A binder for this acetyltransferase from Desulfuromonadales faces a chemically mixed site: a helix that sets leucines among polar and charged side chains, next to a loop bearing phenylalanines. It must cover the greasy patches without stranding the polar groups.

Target sequence: MFLYLAKCLLRTYRNNQLLKLSQKFHREATIGPFFELELGASIKNESDDKGKIIIGHHCRINGTLACKEFGKIKIGNYSTIQSGASIECLQNISIGNFSAVAGCALVTDNNTHAIGIEEWIKHRIRTAPEGAGYPGLGNGWELSDSAPVKIGDGVWVGAGSTILKGVTVGDGAIVARGSVVTKDVVPFTIVAGNPARKVKDLPVPDKPIDEIVNEILVK

Starting minibinder, 66 residues: MGVKLQISDNYPNVDAFIEDDEFVFRDKETGKRFRAKSKDYDEAVAELDEAIKSGEVPFSGSNEFL

In silico complex, binder last:
Amino acid sequence: MFLYLAKCLLRTYRNNQLLKLSQKFHREATIGPFFELELGASIKNESDDKGKIIIGHHCRINGTLACKEFGKIKIGNYSTIQSGASIECLQNISIGNFSAVAGCALVTDNNTHAIGIEEWIKHRIRTAPEGAGYPGLGNGWELSDSAPVKIGDGVWVGAGSTILKGVTVGDGAIVARGSVVTKDVVPFTIVAGNPARKVKDLPVPDKPIDEIVNEILVK
Amino acid sequence: MGVKLQISDNYPNVDAFIEDDEFVFRDKETGKRFRAKSKDYDEAVAELDEAIKSGEVPFSGSNEFL
């Protein structure tokens, strides 16, 4: 009796919270059909334009999407942002089709804060006890250096890895877990380490990825 | 289909989803769908129960212990 009632209340709470979160995602992003998310997901679109965040069809978003007022995020079809992963956009982040950003990975197009020592000290004082308070996610990103990030089709960004500003990750590439990617990644390669380096070439398909996908889905 | 939800074991042949900001229920056997109006899950399930009892939806087996 008591355990059954507790399960019912928990299910109702979770389902109601999922509805609220789904409503928030659809208010703040343009989302294709067959969308899934979990209660750990978060979205923050600082613009009044849900067209600034575009999510394709058959996507699963279990992580964080944060987009400053003038930023743009695009996530292609059949792509996943796993739990704990964060897409942190000041300017432009695009992720292609059939790509995954694995758990706790970070994709960021900005340096978060200004890097000069004087501005850093001001920030420390402002956020310290008796200061102005600790800022929320995205506060101050506009003061930092930024450059667009492009993640291609069929990419696997491994768990706990980081993709830094200005990086292009080529189609079919794999970023090994825990890597820090500071430079472009050649298509159909594996990179690893901090800073990440190429460790292996992968087979390059003899057809475009979209043709391969069509053969798999149509049959 | 939208965000998949947990549903009571009392509805073994029903899936629940969020679609277009609504609770939606689907009979696994027939594929028929029922869209609830309420934004509260318990109230949405009550709407489903009433729709099944009234014959509005031809869901197979809503609760095998009824």

All structures and binding effects here are computed estimates, not measurements. Each trial mutates the parent, the best design so far. Residues belong to the binder unless marked as the target's.

Trial 1. G2->S changes a loop residue that grazes target F35 and E36. Would one anticipate lower predicted affinity than the starting design's?

Result: Yes, weaker binding is predicted, and no reliable pose emerges. Glycine may allow a backbone shape that serine resists.

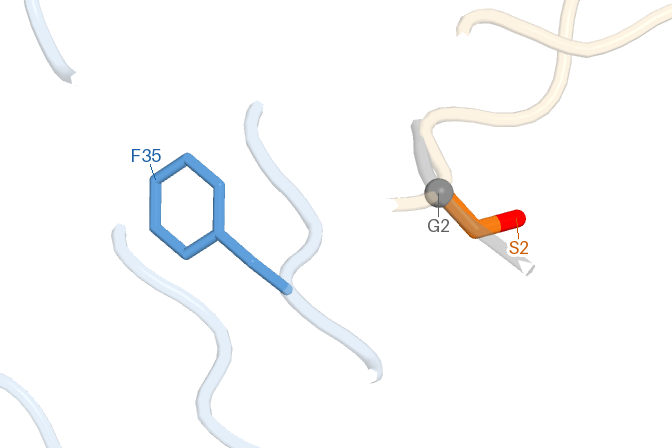
G2->S near target F35, with the old side chain gray, the new one orange and target residues blue. Here and below, any dashes link polar atoms that lie close in one sampled model; a bond that most other predictions lack is treated as absent in the text.

Trial 2. Q6 lies against target R11, F23 against target N15 and L19, and Y41 against target T12 and N15. How does Q6->R/F23->I/Y41->H look for predicted binding?

Result: Very poor, with no dependable pose. Arginine beside target R11 could be repelled, and the smaller side chains may pack less well, but the effects cannot be separated.

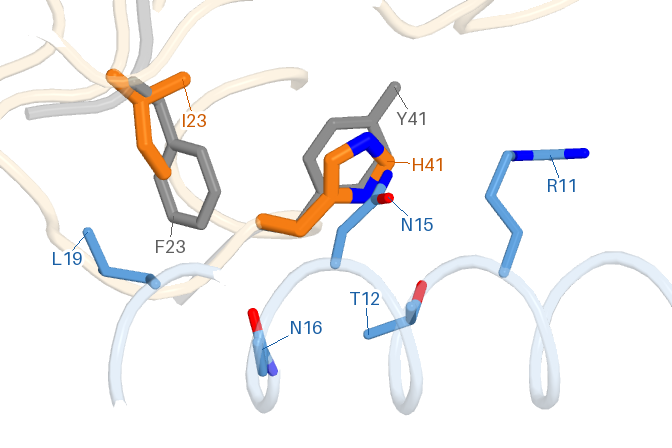
Y41->H and F23->I, overlaid on the parent's pose, with target R11, T12, N15, N16 and L19.

Trial 3. K4 has no lasting target contact, L5 rests on target N15 and L18, and F23 on target N15 and L19. Does K4->R/L5->F/F23->V improve predicted affinity?

Result: No, it drops sharply, and the pose is uncertain. Both trials that shrink F23 fare badly, which suggests its ring matters without proving it.

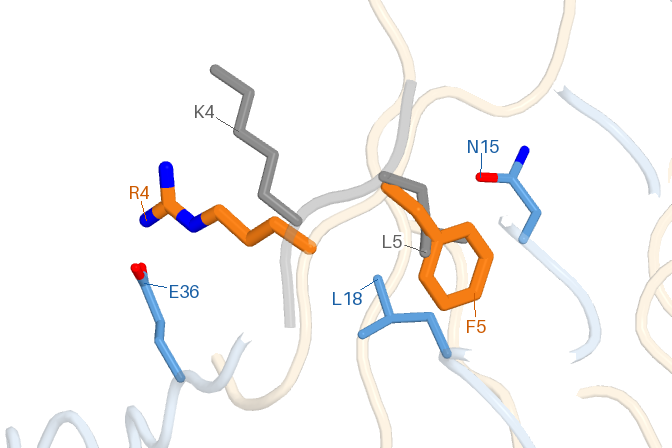
L5->F and K4->R with target N15, L18 and E36.

Trial 4. Q6 meets target R11, K39 meets target L19, and Y41 covers target T12 and N15. Is Q6->E/K39->L/Y41->F predicted to bind better or worse?

Result: Better, and it becomes the parent. All three keep their contacts, including backbone hydrogen bonds from E6 to target N15 and F41 to target N16, though V3 stops packing against target L37. Glutamate may complement the arginine and leucine suit its greasy neighbor, but no mutation is tested alone.

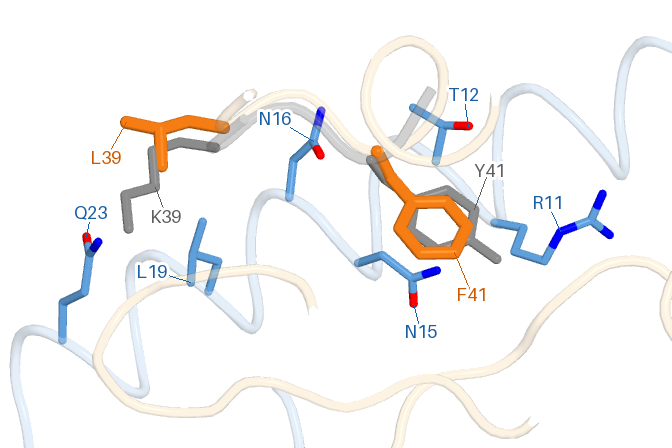
Y41->F and K39->L with target R11, T12, N15, N16, L19 and Q23.

Trial 5. M1 packs against target F34 and pairs with its backbone, N10 brushes target Y4, and L39 rests on target L19. Would one anticipate lower predicted affinity from M1->F/N10->D/L39->K?

Result: Yes, much weaker binding is predicted, without a trustworthy pose. Lysine at 39 is tolerated in the starting design, so suspicion leans toward the other two mutations.

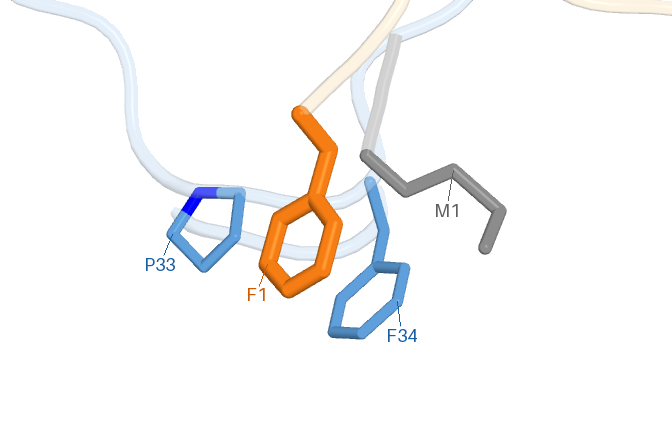
M1->F with target P33 and F34.

Trial 6. Loop residue S8 only skims target R11. How does S8->P look for predicted binding?

Result: Poor; it deteriorates. Yet D9 gains a salt bridge and I7 a backbone hydrogen bond to target R11, and V3 again meets target L37. These gains leave the decline unexplained, though proline may constrain the loop unfavorably.

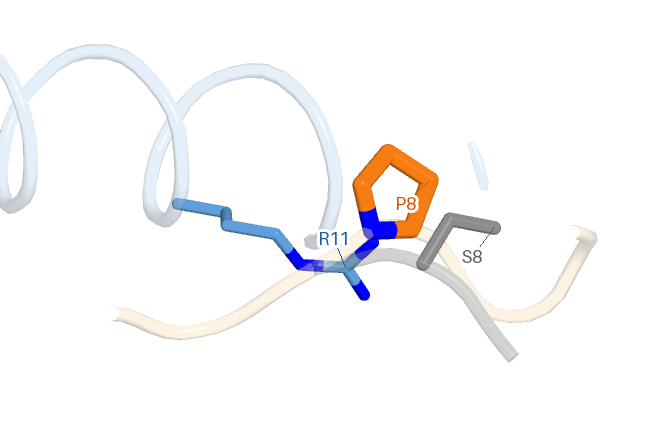
S8->P beside target R11.

Trial 7. Loop residue K4 now lightly touches target E36. Does K4->E improve predicted affinity?

Result: No, it falls steeply, and no convincing pose remains. The charge reversal plausibly turns attraction to target E36 into repulsion.

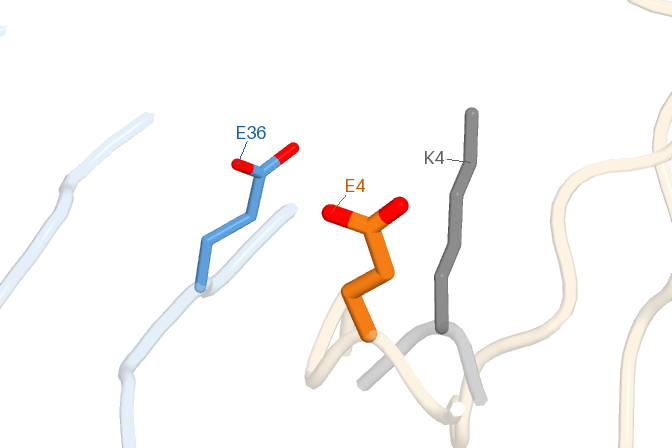
K4->E beside target E36.

Trial 8. I7, in the same loop, grazes target R11. Is I7->F expected to bind better or worse?

Result: Worse. The ring still only grazes the arginine, so its bulk seems to buy nothing. V3 gains packing against target F35 and L37, which does not explain the loss.

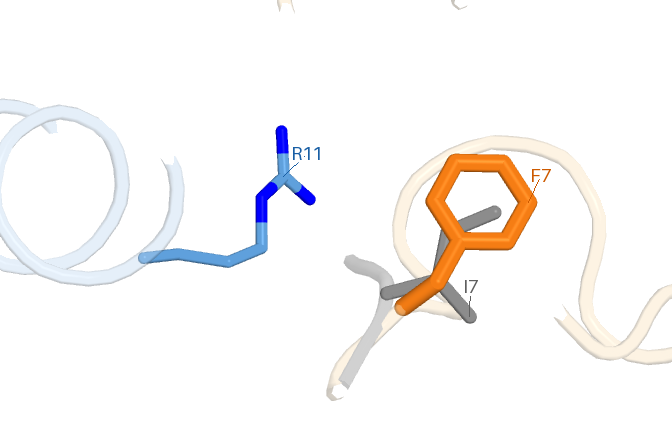
I7->F beside target R11.

Trial 9. M1 lies on target F34, L5 on target N15 and L18, and E22 skims target L19. Would one anticipate lower predicted affinity from M1->I/L5->V/E22->A?

Result: Yes, weaker binding is expected. I1 and A22 keep the old contacts and V3 gains packing, but V5 no longer reaches target L18, and I18 leaves target S22. Shortening residue 5 is a plausible, unisolated cause.

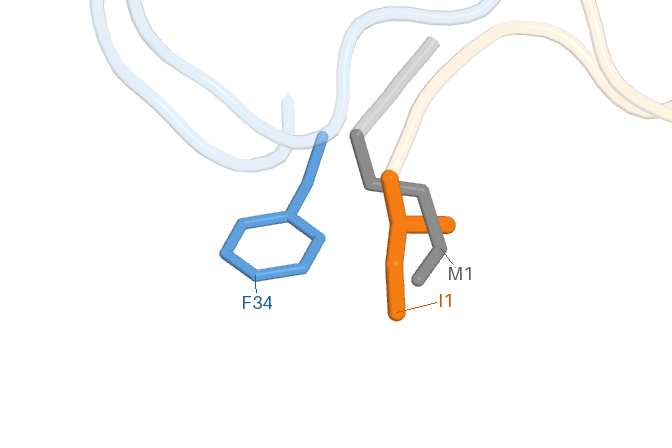
M1->I beside target F34.

Trial 10. V3 sits loosely by target S22, F35, E36 and L37, while L39 packs against target L19. How does V3->T/L39->D look for predicted binding?

Result: Promising; it improves, giving a new parent. T3 packs against target L18 and hydrogen-bonds to the backbone of target L37, D39 stays on target L19, and D21 gains hydrogen bonds to target S22 and H26. Threonine offers valine's shape plus a hydroxyl, which may anchor the loop, although credit belongs to the pair.

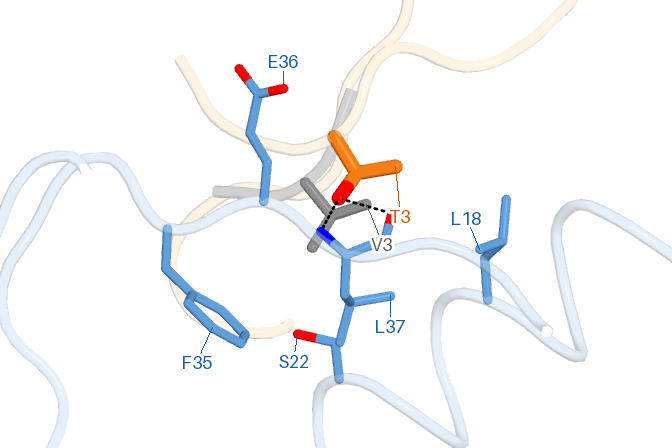
V3->T among target L18, S22, F35, E36 and L37.

Trial 11. I7 still makes only glancing contact with target R11. Does I7->T improve predicted affinity?

Result: No, it drops, despite a backbone hydrogen bond from T7 to target R11. With both phenylalanine and threonine losing, isoleucine may help shape the binder's own loop.

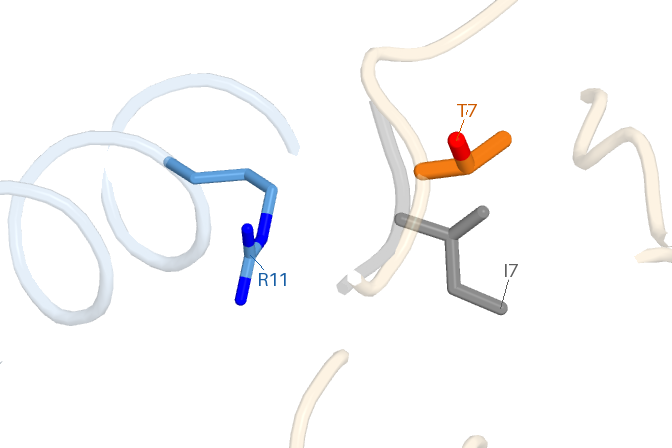
I7->T beside target R11.

Trial 12. I7 and S8 brush target R11, and terminal L66 has no lasting target contact. Is I7->T/S8->P/L66->Q predicted to bind better or worse?

Result: Worse. The mutated residues engage the target no more than before, though D9 forms a salt bridge with target R11. Both I7->T and S8->P lose separately, and combining them brings no rescue here.

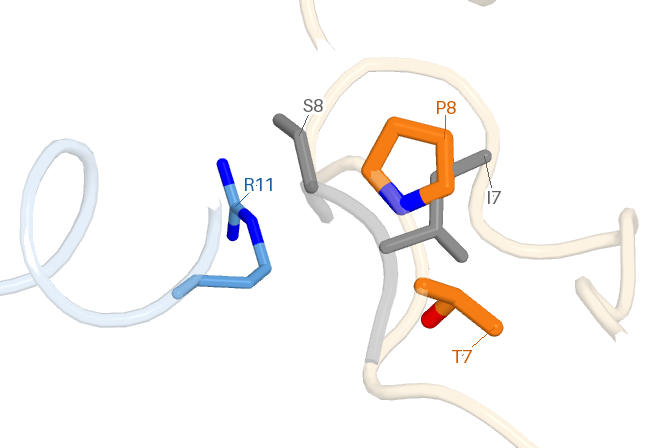
S8->P and I7->T beside target R11.

Trial 13. I7->T/S8->P/S60->T changes the same two residues skirting target R11, plus a loop serine clear of the target. Would one anticipate lower predicted affinity?

Result: Yes, weaker binding is predicted. T60 stays clear, and the D9 salt bridge recurs. The shared mutations at 7 and 8 are the likely burden.

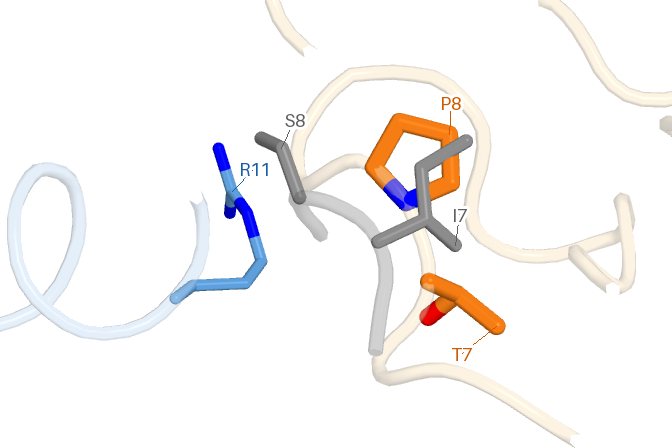
S8->P and I7->T with target R11.

Trial 14. Loop residue D21 hydrogen-bonds to target S22 and H26 and packs against target Q23 and H26. How does D21->G look for predicted binding?

Result: Promising; it improves, and this variant becomes the parent. G21 trades those contacts for a backbone hydrogen bond to target Q23. Glycine may ease the turn between the binder's strands, or avoid the cost of stripping water from a carboxylate.

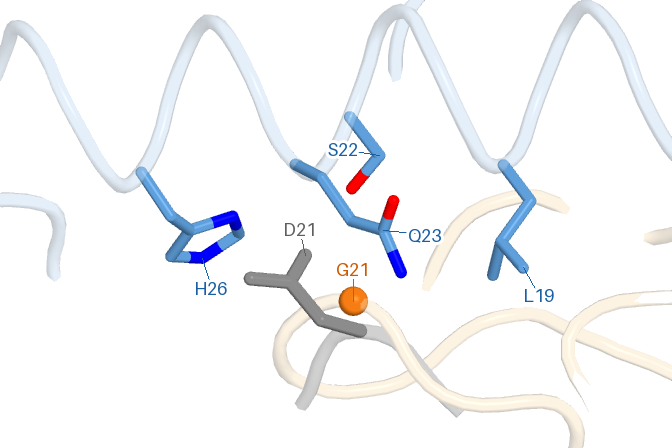
D21->G with target L19, S22, Q23 and H26.

Trial 15. E19, on the first strand, has no persistent target contact. Does E19->N improve predicted affinity?

Result: No, it drops heavily, and the pose becomes unreliable. Contacts do not explain this; the strand's stability or the binder's charge might.

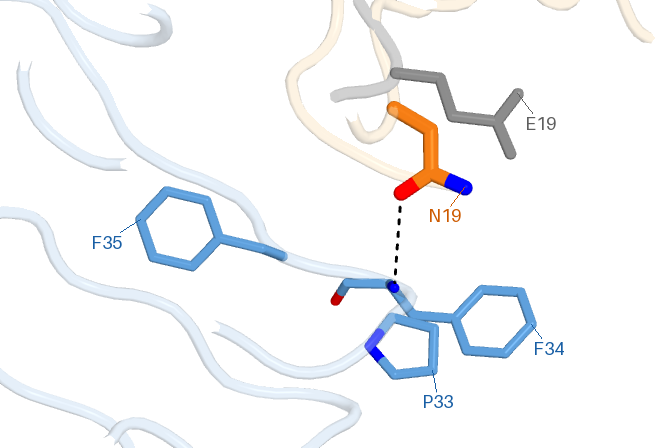
E19->N with target P33, F34 and F35.

Trial 16. S60 lies in a loop away from the target. Is S60->T alone expected to bind better or worse?

Result: Neither; it is about the same, and the parent stays. T60 also makes no contact, consistent with positions 7 and 8 causing the loss in trial 13.

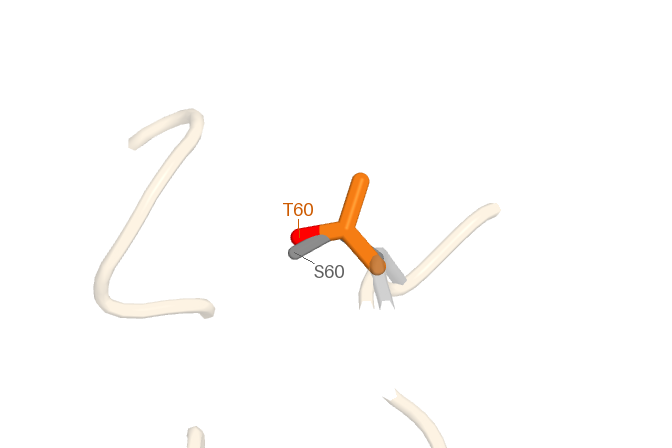
S60->T, with no target residue close enough to draw.

Trial 17. Neither V14, on the first strand, nor helical A46 steadily touches the target. Would one anticipate lower predicted affinity from V14->T/A46->S?

Result: No, comparable binding is expected, and the parent is kept. Both new hydroxyls remain outside the interface, probably explaining the indifference.

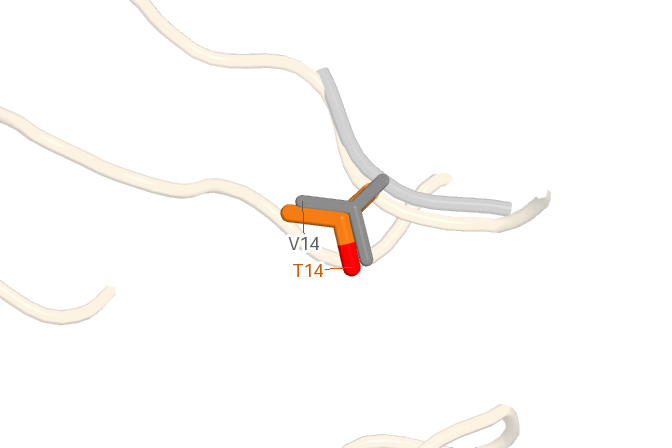
V14->T, with no target residue within drawing range.

Trial 18. I7 grazes target R11, and strand residue I18 covers target L18 and L19. How does I7->T/I18->V look for predicted binding?

Result: Poor; it deteriorates. T7 still grazes the arginine, V18 keeps both leucines, and G21 adds a backbone hydrogen bond to target S22. Since I7->T loses alone, valine cannot be singled out.

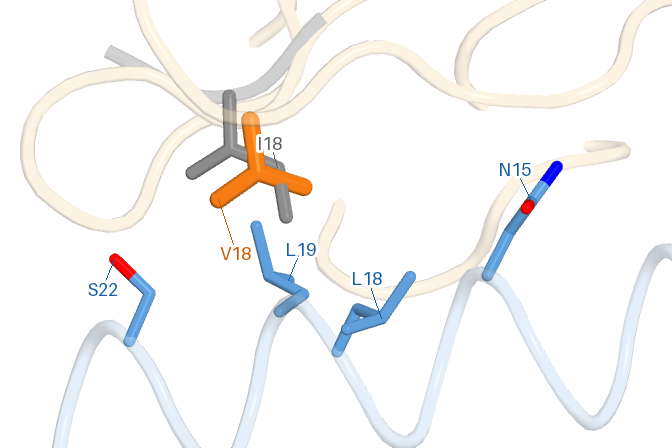
I18->V with target N15, L18, L19 and S22.

The best design comes from trial 14 and carries V3->T/Q6->E/D21->G/K39->D/Y41->F. It is predicted to bind far better than the starting design, with a confidently modelled interface.

Final sequence: MGTKLEISDNYPNVDAFIEDGEFVFRDKETGKRFRAKSDDFDEAVAELDEAIKSGEVPFSGSNEFL

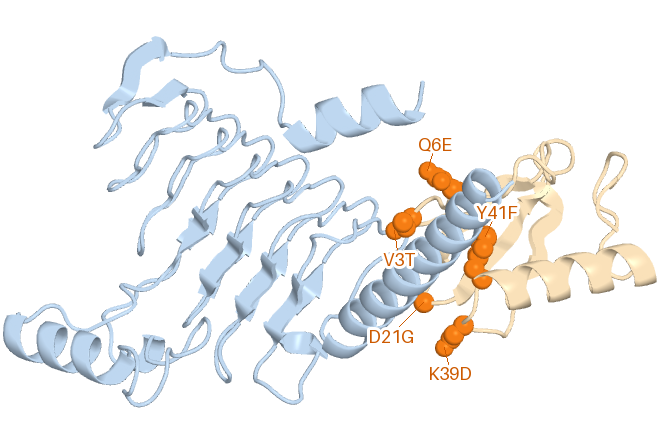
The final complex, target pale blue and binder pale orange, with side chains that differ from the start as orange spheres.

The predictions favor a hydrophobic center, with L5, I18 and F23 covering target L18 and L19, and with L5, F23 and F41 against target N15. Around it they favor polar partners: T3 bonding to the target's backbone at F35 and L37, E6 beside target R11, D40 bonding to target N16, and D42 to target T12. Position 39 packs against target L19 whether lysine, leucine or aspartate, and the final aspartate also bonds to target Q23. At 21, glycine is preferred to aspartate.

They disfavor serine at 2, glutamate at 4 near target E36, phenylalanine or threonine at 7, proline at 8 and asparagine at 19. Shrinking L5 or F23 looks risky, though it is tried only in combination. Extra contacts alone, even a salt bridge to target R11, do not ensure better predicted binding.